# Changing a nanobody against a glyoxalase

The target is a glyoxalase from the Terrabacteria group: MPSDHTEPVSAVPEHLHTVTPRLVVRDGGAAIAFYRDAFGAVEIGERFTGPSGELIHAEVRIGDSVVMLTDEPADGAPAGSPESLDGAVSAIMATYWEAVDLAWERAVAAGAEVVYPLADQFYGERGGRLRDPFGQQWMLSQRVEDVSPEEMNLRAARFFSSPT

The starting nanobody, numbered sequentially along its chain, is: QVQLQESGGGLVQPGGSLRLSCSASGSNFGVFTMGWYRQALGKQRELVANIGYLGRTYYIDSVKGRFTISRDNAKNMVYLQMNSLKPEDTAVYFCNAEAAGPFGFADVPDYWGQGTQVTVSS

Predicted complex (target, then binder):
């Protein structure tokens, strides 16, 4: 007999949200290991691999969010890895941490390259930007100040003004 | 645009101290994170310390406990007090105003001073 469970499936899987990033890399297995070490990522479910061992699909959870991974196809696809695009990316993963200094130190120790160093920013966040070994870029941030819209406008005007 | 001028470099024996100063021009000094970088001969330029507008600091591990960064917004000054100096601290030290932050504001490059030499040798 078929299972007693005939309930309709949820259109949005319970562990996902409407938007989930899907990163294209040349070595998804190595990327998963790096994200575990750098960001405390936890792999979700089984990996799907192709006939040549290429990673077709994997998911990792970082904090409360899921990131999907796929290997760049050998024949070239409309979406390439940063390595195939001479280091270019069109998206940057923005992350928020309870203790950004600790998250930063962990990611750098795991092998991330500093693009912009960790610092307090005029818009009330402590943050920096890293590039991982696969070329993906990550903002690591912590909100450290409630900045009113009026104060924000004043700070931005001073930040972007030309000296006289 | 922020213009930066360093001073206070020199020759000092191991275990000695120096205080670097950075004079900044421009009415927008108080919104920038200010920093000190160094470049030893044959090496890449590296961050030493930075200080945000709220006074929160960051130091690389090799200088923690020996170097202190500070700022005086009323005078548009940034300082690096360097104590217990080691030969490994020998480098040209640069003052920096970080404009490109984690958002990467492409049209606003970081501002740099011309550098001041620090030499630690017996």
């Amino acid at each position: 007999m078929p299972s007693d469970h005939t309930e309709p499936v949820s259109a949005v899987p319970e562990h996902l949200h409407t938007v989930t990033p899907r990163l294209v890399v040349r070595d998804g297995g190595a990327a998963i290991a790096f994200y575990r070490d750098a960001f405390g990522a936890v792999e979700i479910g089984e990996r799907f691999t192709g006939p040549s061992g290429e990673l077709i699909h994997a998911e990792v959870r970082i904090g409360d969010s899921v990131v999907m991974l796929t290997d760049e196809p050998a024949d070239g696809a409309p979406a390439g890895s940063p390595e195939s695009l001479d280091g270019a990316v069109s998206a940057i993963m923005a992350t928020y941490w309870e203790a950004v200094d600790l998250a930063w130190e962990r990611a750098v120790a795991a092998g991330a390259e500093v693009v912009y160093p960790l610092a307090d920013q005029f818009y009330g966040e402590r943050g920096g930007r890293l590039r991982d070994p696969f070329g993906q870029q990550w903002m690591l941030s912590q909100r450290v100040e409630d900045v009113s819209p009026e104060e924000m406008n004043l700070r931005a005007a001073r930040f972007f003004s030309s000296p006289t | 645009q922020v213009q930066l001028q360093e001073s206070g470099g020199g020759l000092v024996q191991p275990g000695g101290s120096l205080r670097l100063s950075c004079s900044a021009s421009g009415s927008n000094f108080g919104v920038f994170t200010m920093g000190w970088y160094r470049q030893a001969l044959g090496k890449q330029r590296e961050l030493v310390a930075n200080i945000g507008y709220l006074g929160r600091t960051y130091y690389i591990d090799s200088v923690k406990g020996r170097f202190t960064i500070s700022r005086d917004n009323a005078k548009n000054m940034v300082y690096l007090q360097m104590n217990s100096l080691k030969p490994e601290d020998t480098a040209v030290y640069f003052c920096n105003a970080e404009a490109a932050g984690p958002f990467g504001f492409a049209d606003v490059p970081d501002y740099w001073g011309q550098g001041t030499q620090v030499t630690v040798s017996s």

All structures and effects on binding here come from computation, not measurement.

## A100P + P102S

What is the expected affinity change for A100P + P102S?

A large decrease, with no reliable bound structure. In the starting design, our first incumbent, CDR3's A100 touches the target's Y116. P102 rests against the target's Q121, G128 and M139, with a backbone hydrogen bond to R129. Moving the proline may reshape the loop, but neither change is tested alone.

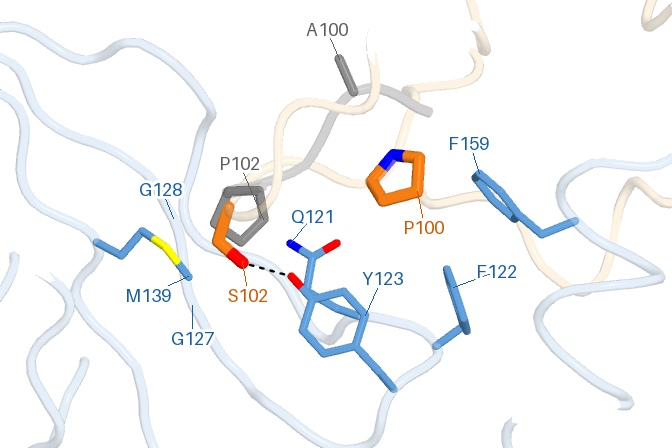
A100P + P102S near the target's Q121, Y123 and M139, with old side chains gray, new ones orange and target residues blue. Only one of the repeated predictions is pictured each time, with dashes for its possible hydrogen bonds; only those that persist from model to model count as bonds in the text.

## P102F + F105W

Does P102F + F105W affect how the nanobody binds?

It seems to: predicted binding improves, and this pair makes the new incumbent. CDR3's F102 trades the proline's contacts for the target's F122, Y123, M152, A156 and F160, a largely hydrophobic surface that plausibly suits a ring. W105 keeps the target's F160 but leaves F122 and F159. Contacts also shift in CDR1 and CDR2, and the credit cannot be divided between the changes.

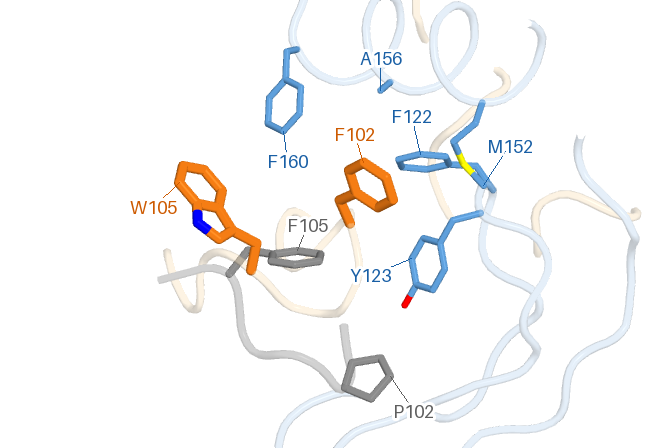
P102F + F105W by the target's F122, Y123 and F160, with the old binder overlaid on the new pose.

## F103L

What's the verdict on F103L?

Very unfavourable in the prediction, which cannot place the nanobody convincingly. CDR3's F103 lies against the target's Y123, E125 and M139 and makes a backbone hydrogen bond to Y123. Leucine is hydrophobic too, so the ring's size and flat shape probably matter. F103 stays.

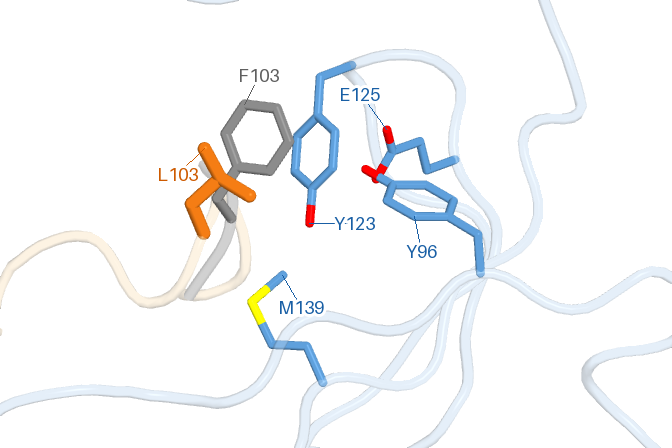
F103L beside the target's Y123, E125 and M139.

## L54N

Could L54N boost affinity for the target?

Yes, it is predicted to, and N54 joins the incumbent. In CDR2, L54 merely leans on the target's D120, whereas asparagine also hydrogen-bonds to it. An amide is probably a better neighbour for that carboxylate than a hydrocarbon. The nanobody's T33 also gains hydrogen bonds to the target's Q121 and D120 backbone, although Y53 loses its backbone bond to D120.

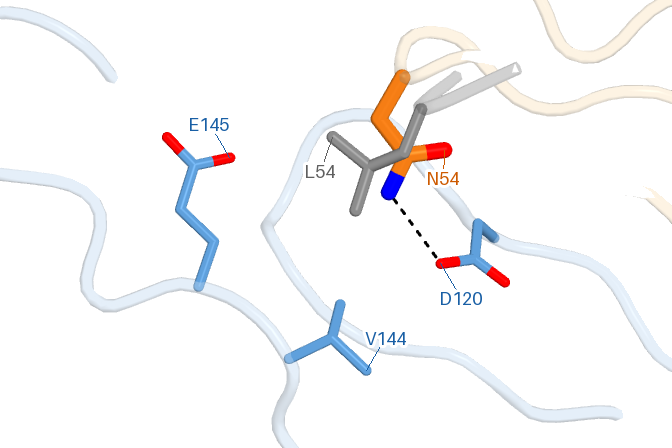
L54N beside the target's D120, V144 and E145.

## G52L + T57I

Good or bad for binding: G52L + T57I?

Very bad, by prediction: no dependable complex emerges, and the incumbent stays. In CDR2, G52 just grazes the target's D120, and T57 makes a backbone hydrogen bond to the target's R126. Leucine may not fit where glycine sits, though isoleucine could be just as responsible.

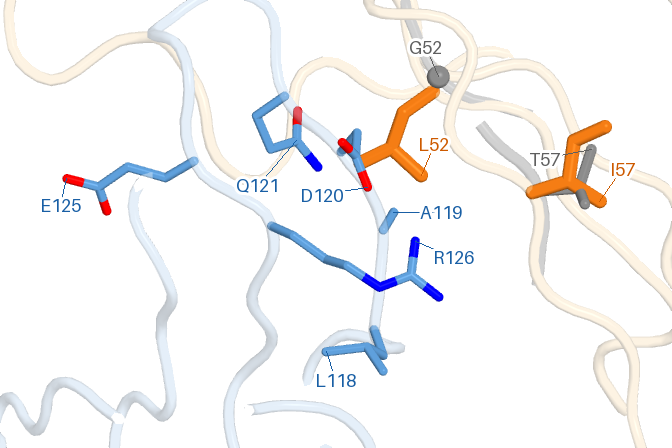
G52L + T57I near the target's D120, Q121 and R126, with the two designs superimposed.

## Y53A

What happens to binding if we go with Y53A?

Predicted binding gets much weaker, with no settled pose, so Y53 stays. This CDR2 tyrosine lies across the target's D120, Q121 and F122 and hydrogen-bonds to E145. Alanine has neither the ring nor the hydroxyl, so the result suggests that the tyrosine is an anchor.

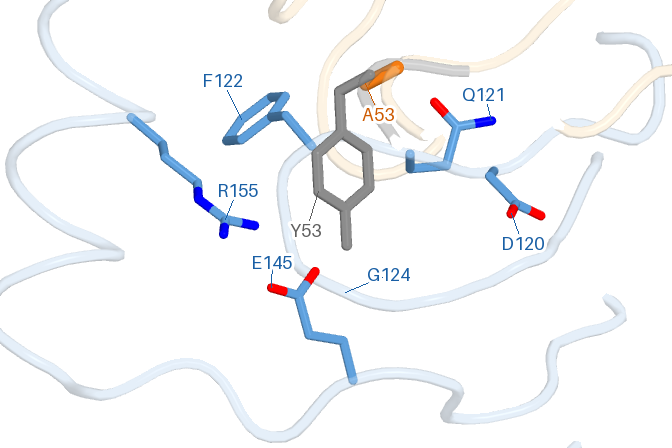
Y53A among the target's D120, Q121, F122 and E145.

## Y53R + F103I

How is affinity expected to change with Y53R + F103I?

It falls sharply, and the model finds no trustworthy arrangement. The pair removes both the nanobody's Y53 and its F103, which now touches the target's Y123 and M139. Arginine might in principle pair with the target's D120 or E145, but neither replacement is aromatic. Either change could explain the drop, and both are discarded.

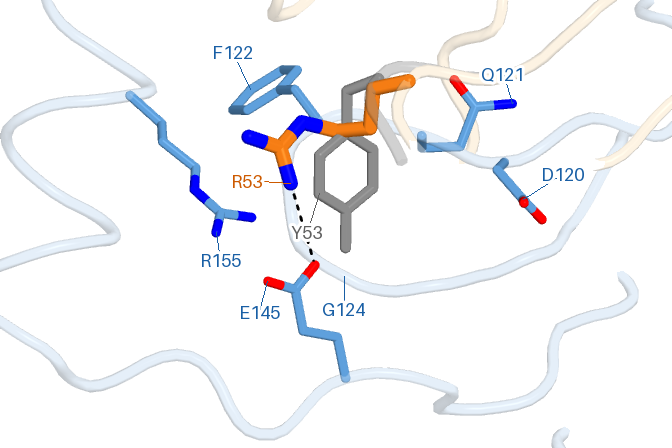
Y53R beside the target's D120, F122 and E145.

## Y58N

Does Y58N make a difference to binding?

It appears to: modelled binding weakens, so Y58 stays. This CDR2 ring rests on the target's L118. Asparagine instead hydrogen-bonds to the L118 backbone, while the nanobody's T33 loses its bond to the target's Q121 and N50 slips off A119. The new bond apparently does not repay the lost packing.

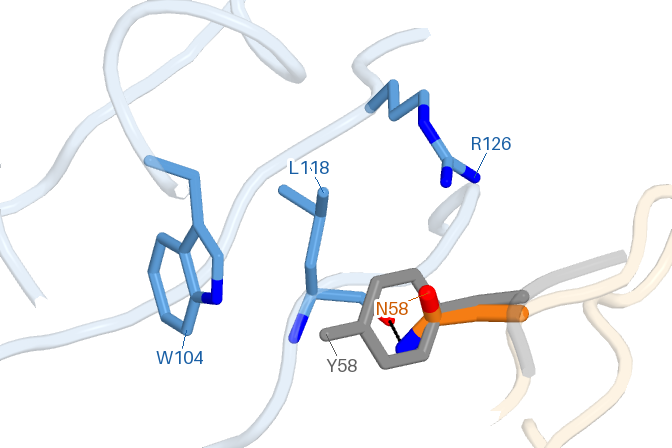
Y58N near the target's W104, L118 and R126.

## F32I + T57I

What's the verdict on F32I + T57I?

Strongly unfavourable, with far weaker predicted binding and no credible pose. CDR1's F32 meets F159 on a target helix, an aromatic pairing that isoleucine cannot reproduce. But T57I is also present, at the CDR2 position that bonds to the target's R126, so the blame is uncertain. Neither change is kept.

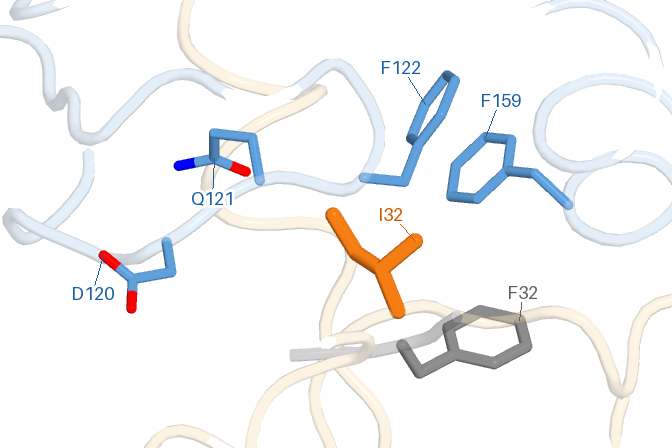
F32I near the target's F122 and F159.

## Y53K

Could Y53K strengthen binding?

No, it is predicted to reduce binding greatly, leaving the complex unresolved. Lysine offers a positive charge to the target's D120 and E145, but no flat face for Q121 and F122. Together with the alanine and arginine trials, this suggests that nearby acids do not make charge a substitute for tyrosine. Y53 stays.

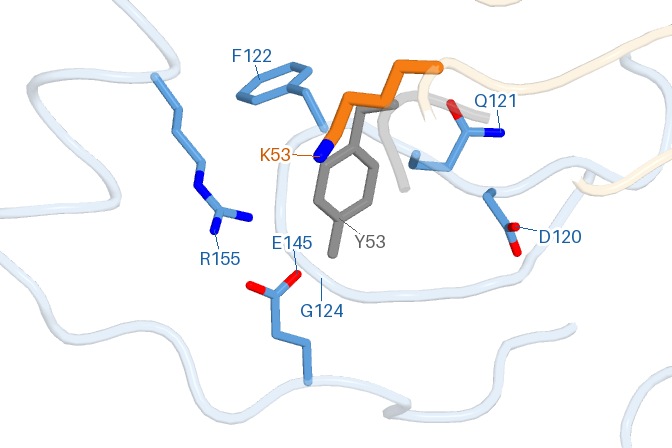
Y53K among the target's D120, F122 and E145.

## F103Y + Y111D

Is F103Y + Y111D good or bad for binding?

Good, in the prediction, and both changes enter the incumbent. CDR3's Y103 keeps the ring against the target's Y123 and M139, retains the backbone hydrogen bond to R129 and adds one to Y123. Position 111, also in CDR3, has no consistent target contact before or after. The visible difference is at 103, but it does not involve the new hydroxyl, and an indirect effect of D111 remains possible.

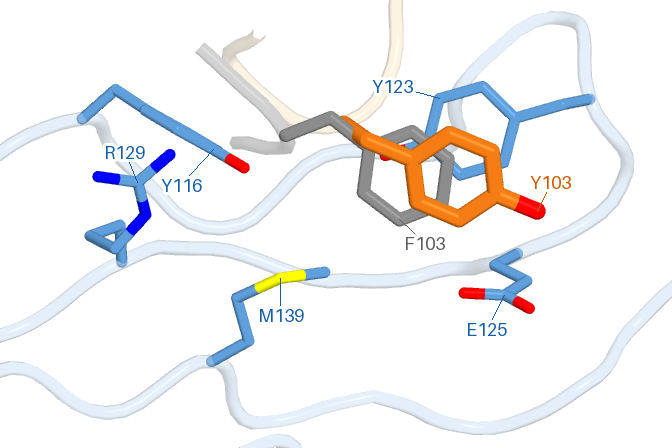
F103Y beside the target's Y123, R129 and M139.

## T33K + Y103W

What happens to binding with T33K + Y103W?

It is predicted to weaken severely, with no convincing docked structure. CDR1's T33 touches the target's A119 and hydrogen-bonds to Q121 and the D120 backbone. A long lysine may disrupt that close fit, and tryptophan may be too bulky for the Y103 site by the target's Y123 and M139. The trial cannot separate these possibilities, and the incumbent stands.

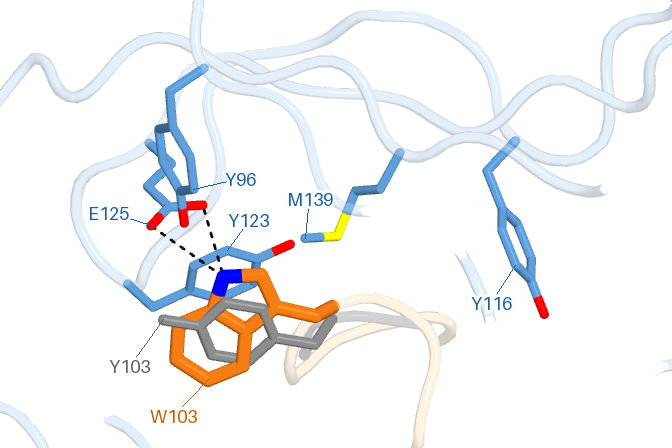
Y103W near the target's Y116, Y123 and M139.

## N50L + E98N

What affinity change is expected from N50L + E98N?

A steep decrease, without a reliable pose, so neither is adopted. CDR2's N50 hydrogen-bonds to the target's L118 backbone, and CDR3's E98 to the target's Q121. Leucine's side chain cannot make such a bond, and asparagine may be too short to stand in for glutamate. Either loss could matter.

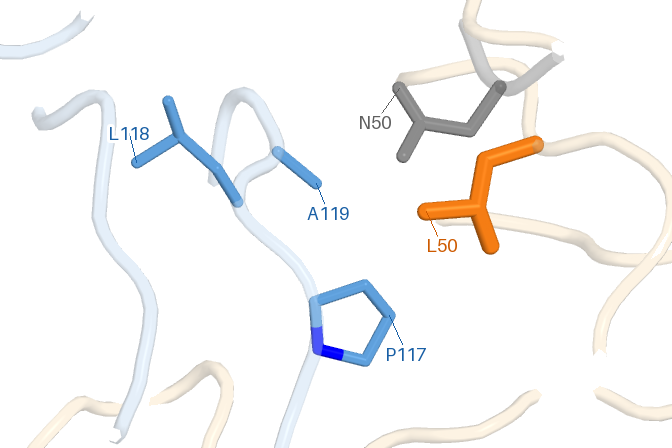
N50L beside the target's P117, L118 and A119.

## Y58F + F102E

Does Y58F + F102E alter binding?

It seems to: predicted binding weakens, and the incumbent stays. The nanobody's F58 still rests on the target's L118. E102 gives up the ring's packing against the target's F122 and Y123, gaining a salt bridge with R129 and hydrogen bonds to Y116 and Y123. Its neighbour Y103 loses contact with the target's M139. The polar gains may not offset the lost packing, though removing the Y58 hydroxyl could also contribute.

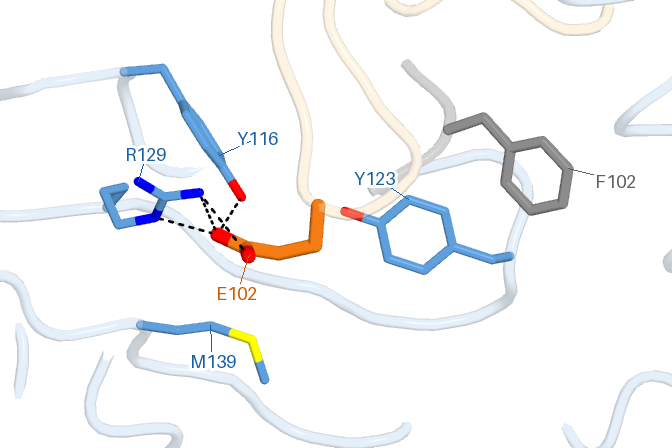
F102E near the target's Y116, Y123 and R129, with the old binder overlaid on the new pose.

## N28R + G101R

What's the verdict on N28R + G101R?

Unfavourable, with weaker computed binding, so the pair is dropped. CDR1's N28 touches the target's R158 and hydrogen-bonds to the S161 backbone. R28 only brushes R158, perhaps because like charges repel. In CDR3, G101 lightly touches the target's Q121, Y123 and F159, whereas R101 reaches Y116. The nanobody's R56 gains a salt bridge with the target's D120, but V31 leaves R158 and F159, suggesting a looser hold on that helix.

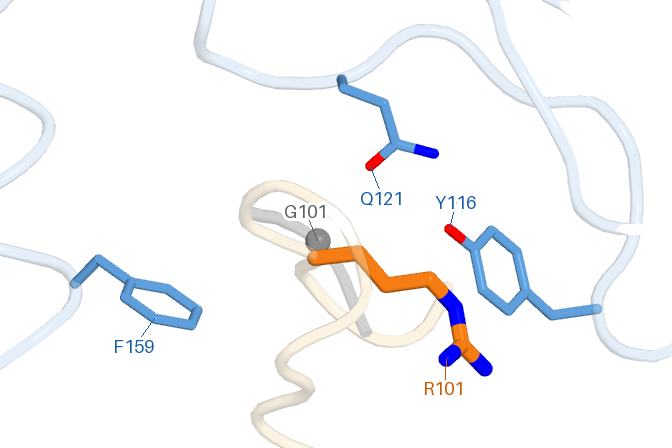
G101R near the target's Y116, Q121 and F159.

## R56T + G101N

Could R56T + G101N raise affinity?

No, the model has it falling greatly, and the incumbent remains. CDR2's R56 touches the target's D120 and R126, despite sharing R126's charge. T56 removes that pairing and hydrogen-bonds to D120. In CDR3, N101 settles against the target's Q121, and Y103 loses its backbone bond to R129. These contacts do not explain so large a drop, although the loop may need glycine's flexibility at 101.

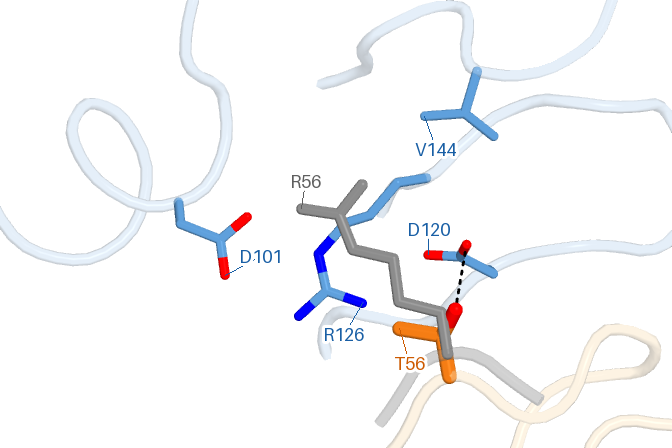
R56T near the target's D120, R126 and V144.

## F32W + T57I

Good or bad for binding: F32W + T57I?

Predicted to be very bad, so the incumbent holds. The nanobody's W32 still meets the target's F159, and I57 keeps the backbone hydrogen bond to R126. Only Y103's backbone bond to the target's R129 disappears, which hardly accounts for the result. Every trial containing T57I fares much worse, making it a suspect, but it is never tested alone.

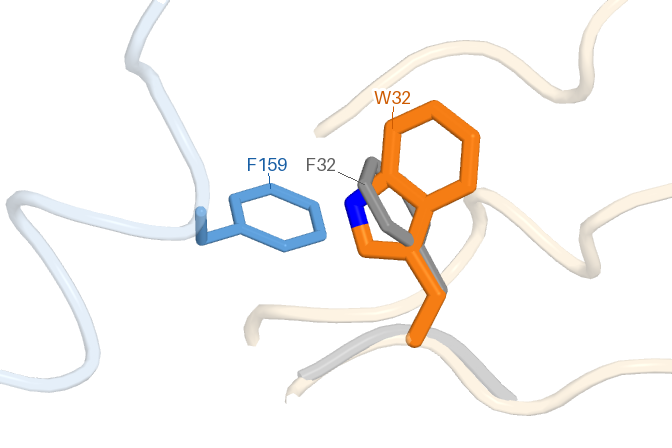
F32W beside the target's F159.

## A100V

What happens to binding if we go with A100V?

Nothing really; predicted binding is roughly unchanged, and A100 stays. Valine touches the target's Y116 just as alanine does. The nanobody's S27 gains a backbone hydrogen bond to the target's R158, while Y103 loses its M139 contact and its bond to R129. Losing that bond is therefore not always costly.

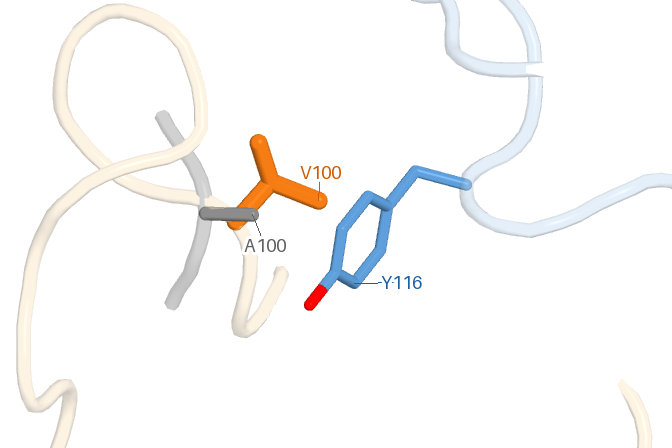
A100V beside the target's Y116.

## The final design

Which design comes out best?

The incumbent carrying L54N + P102F + F103Y + F105W + Y111D. It is predicted to bind far better than the start, with moderate confidence in the modelled interface.

Its sequence is: QVQLQESGGGLVQPGGSLRLSCSASGSNFGVFTMGWYRQALGKQRELVANIGYNGRTYYIDSVKGRFTISRDNAKNMVYLQMNSLKPEDTAVYFCNAEAAGFYGWADVPDDWGQGTQVTVSS

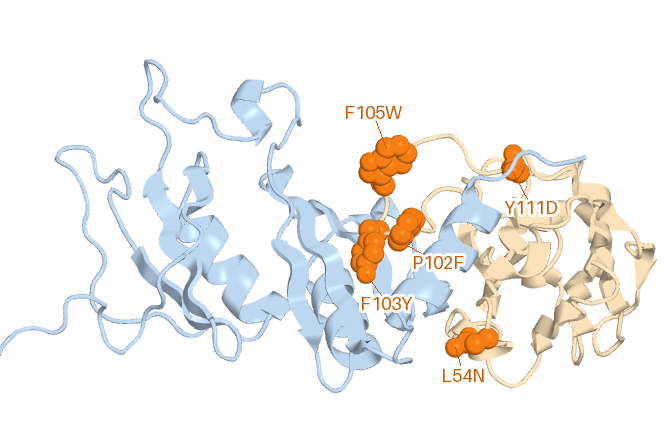
The whole final complex, with the target pale blue, the binder pale orange and the side chains that differ from the start as orange spheres.

What does this target want from a binder?

The predictions favour aromatic side chains at the core of the interface. Single changes support the nanobody's Y53 against the target's D120 to F122 and E145, a ring at 103 against Y123 and M139, and a ring at 58 against L118. Evidence from paired changes supports the nanobody's F102 by the target's F122 and Y123, W105 on F160, and F32 on F159.

Around those rings, the predictions favour polar partners for the target's L118 to Q121 stretch. The clearest is the nanobody's N54 at D120, while T33, N50 and E98 supply further hydrogen bonds. Position 100 accepts alanine or valine.

They disfavour giving up a ring for an aliphatic or charged side chain, even when a new hydrogen bond or salt bridge forms. T57I and replacements of the nanobody's G52 or G101 also warrant caution, although each is seen only alongside another change.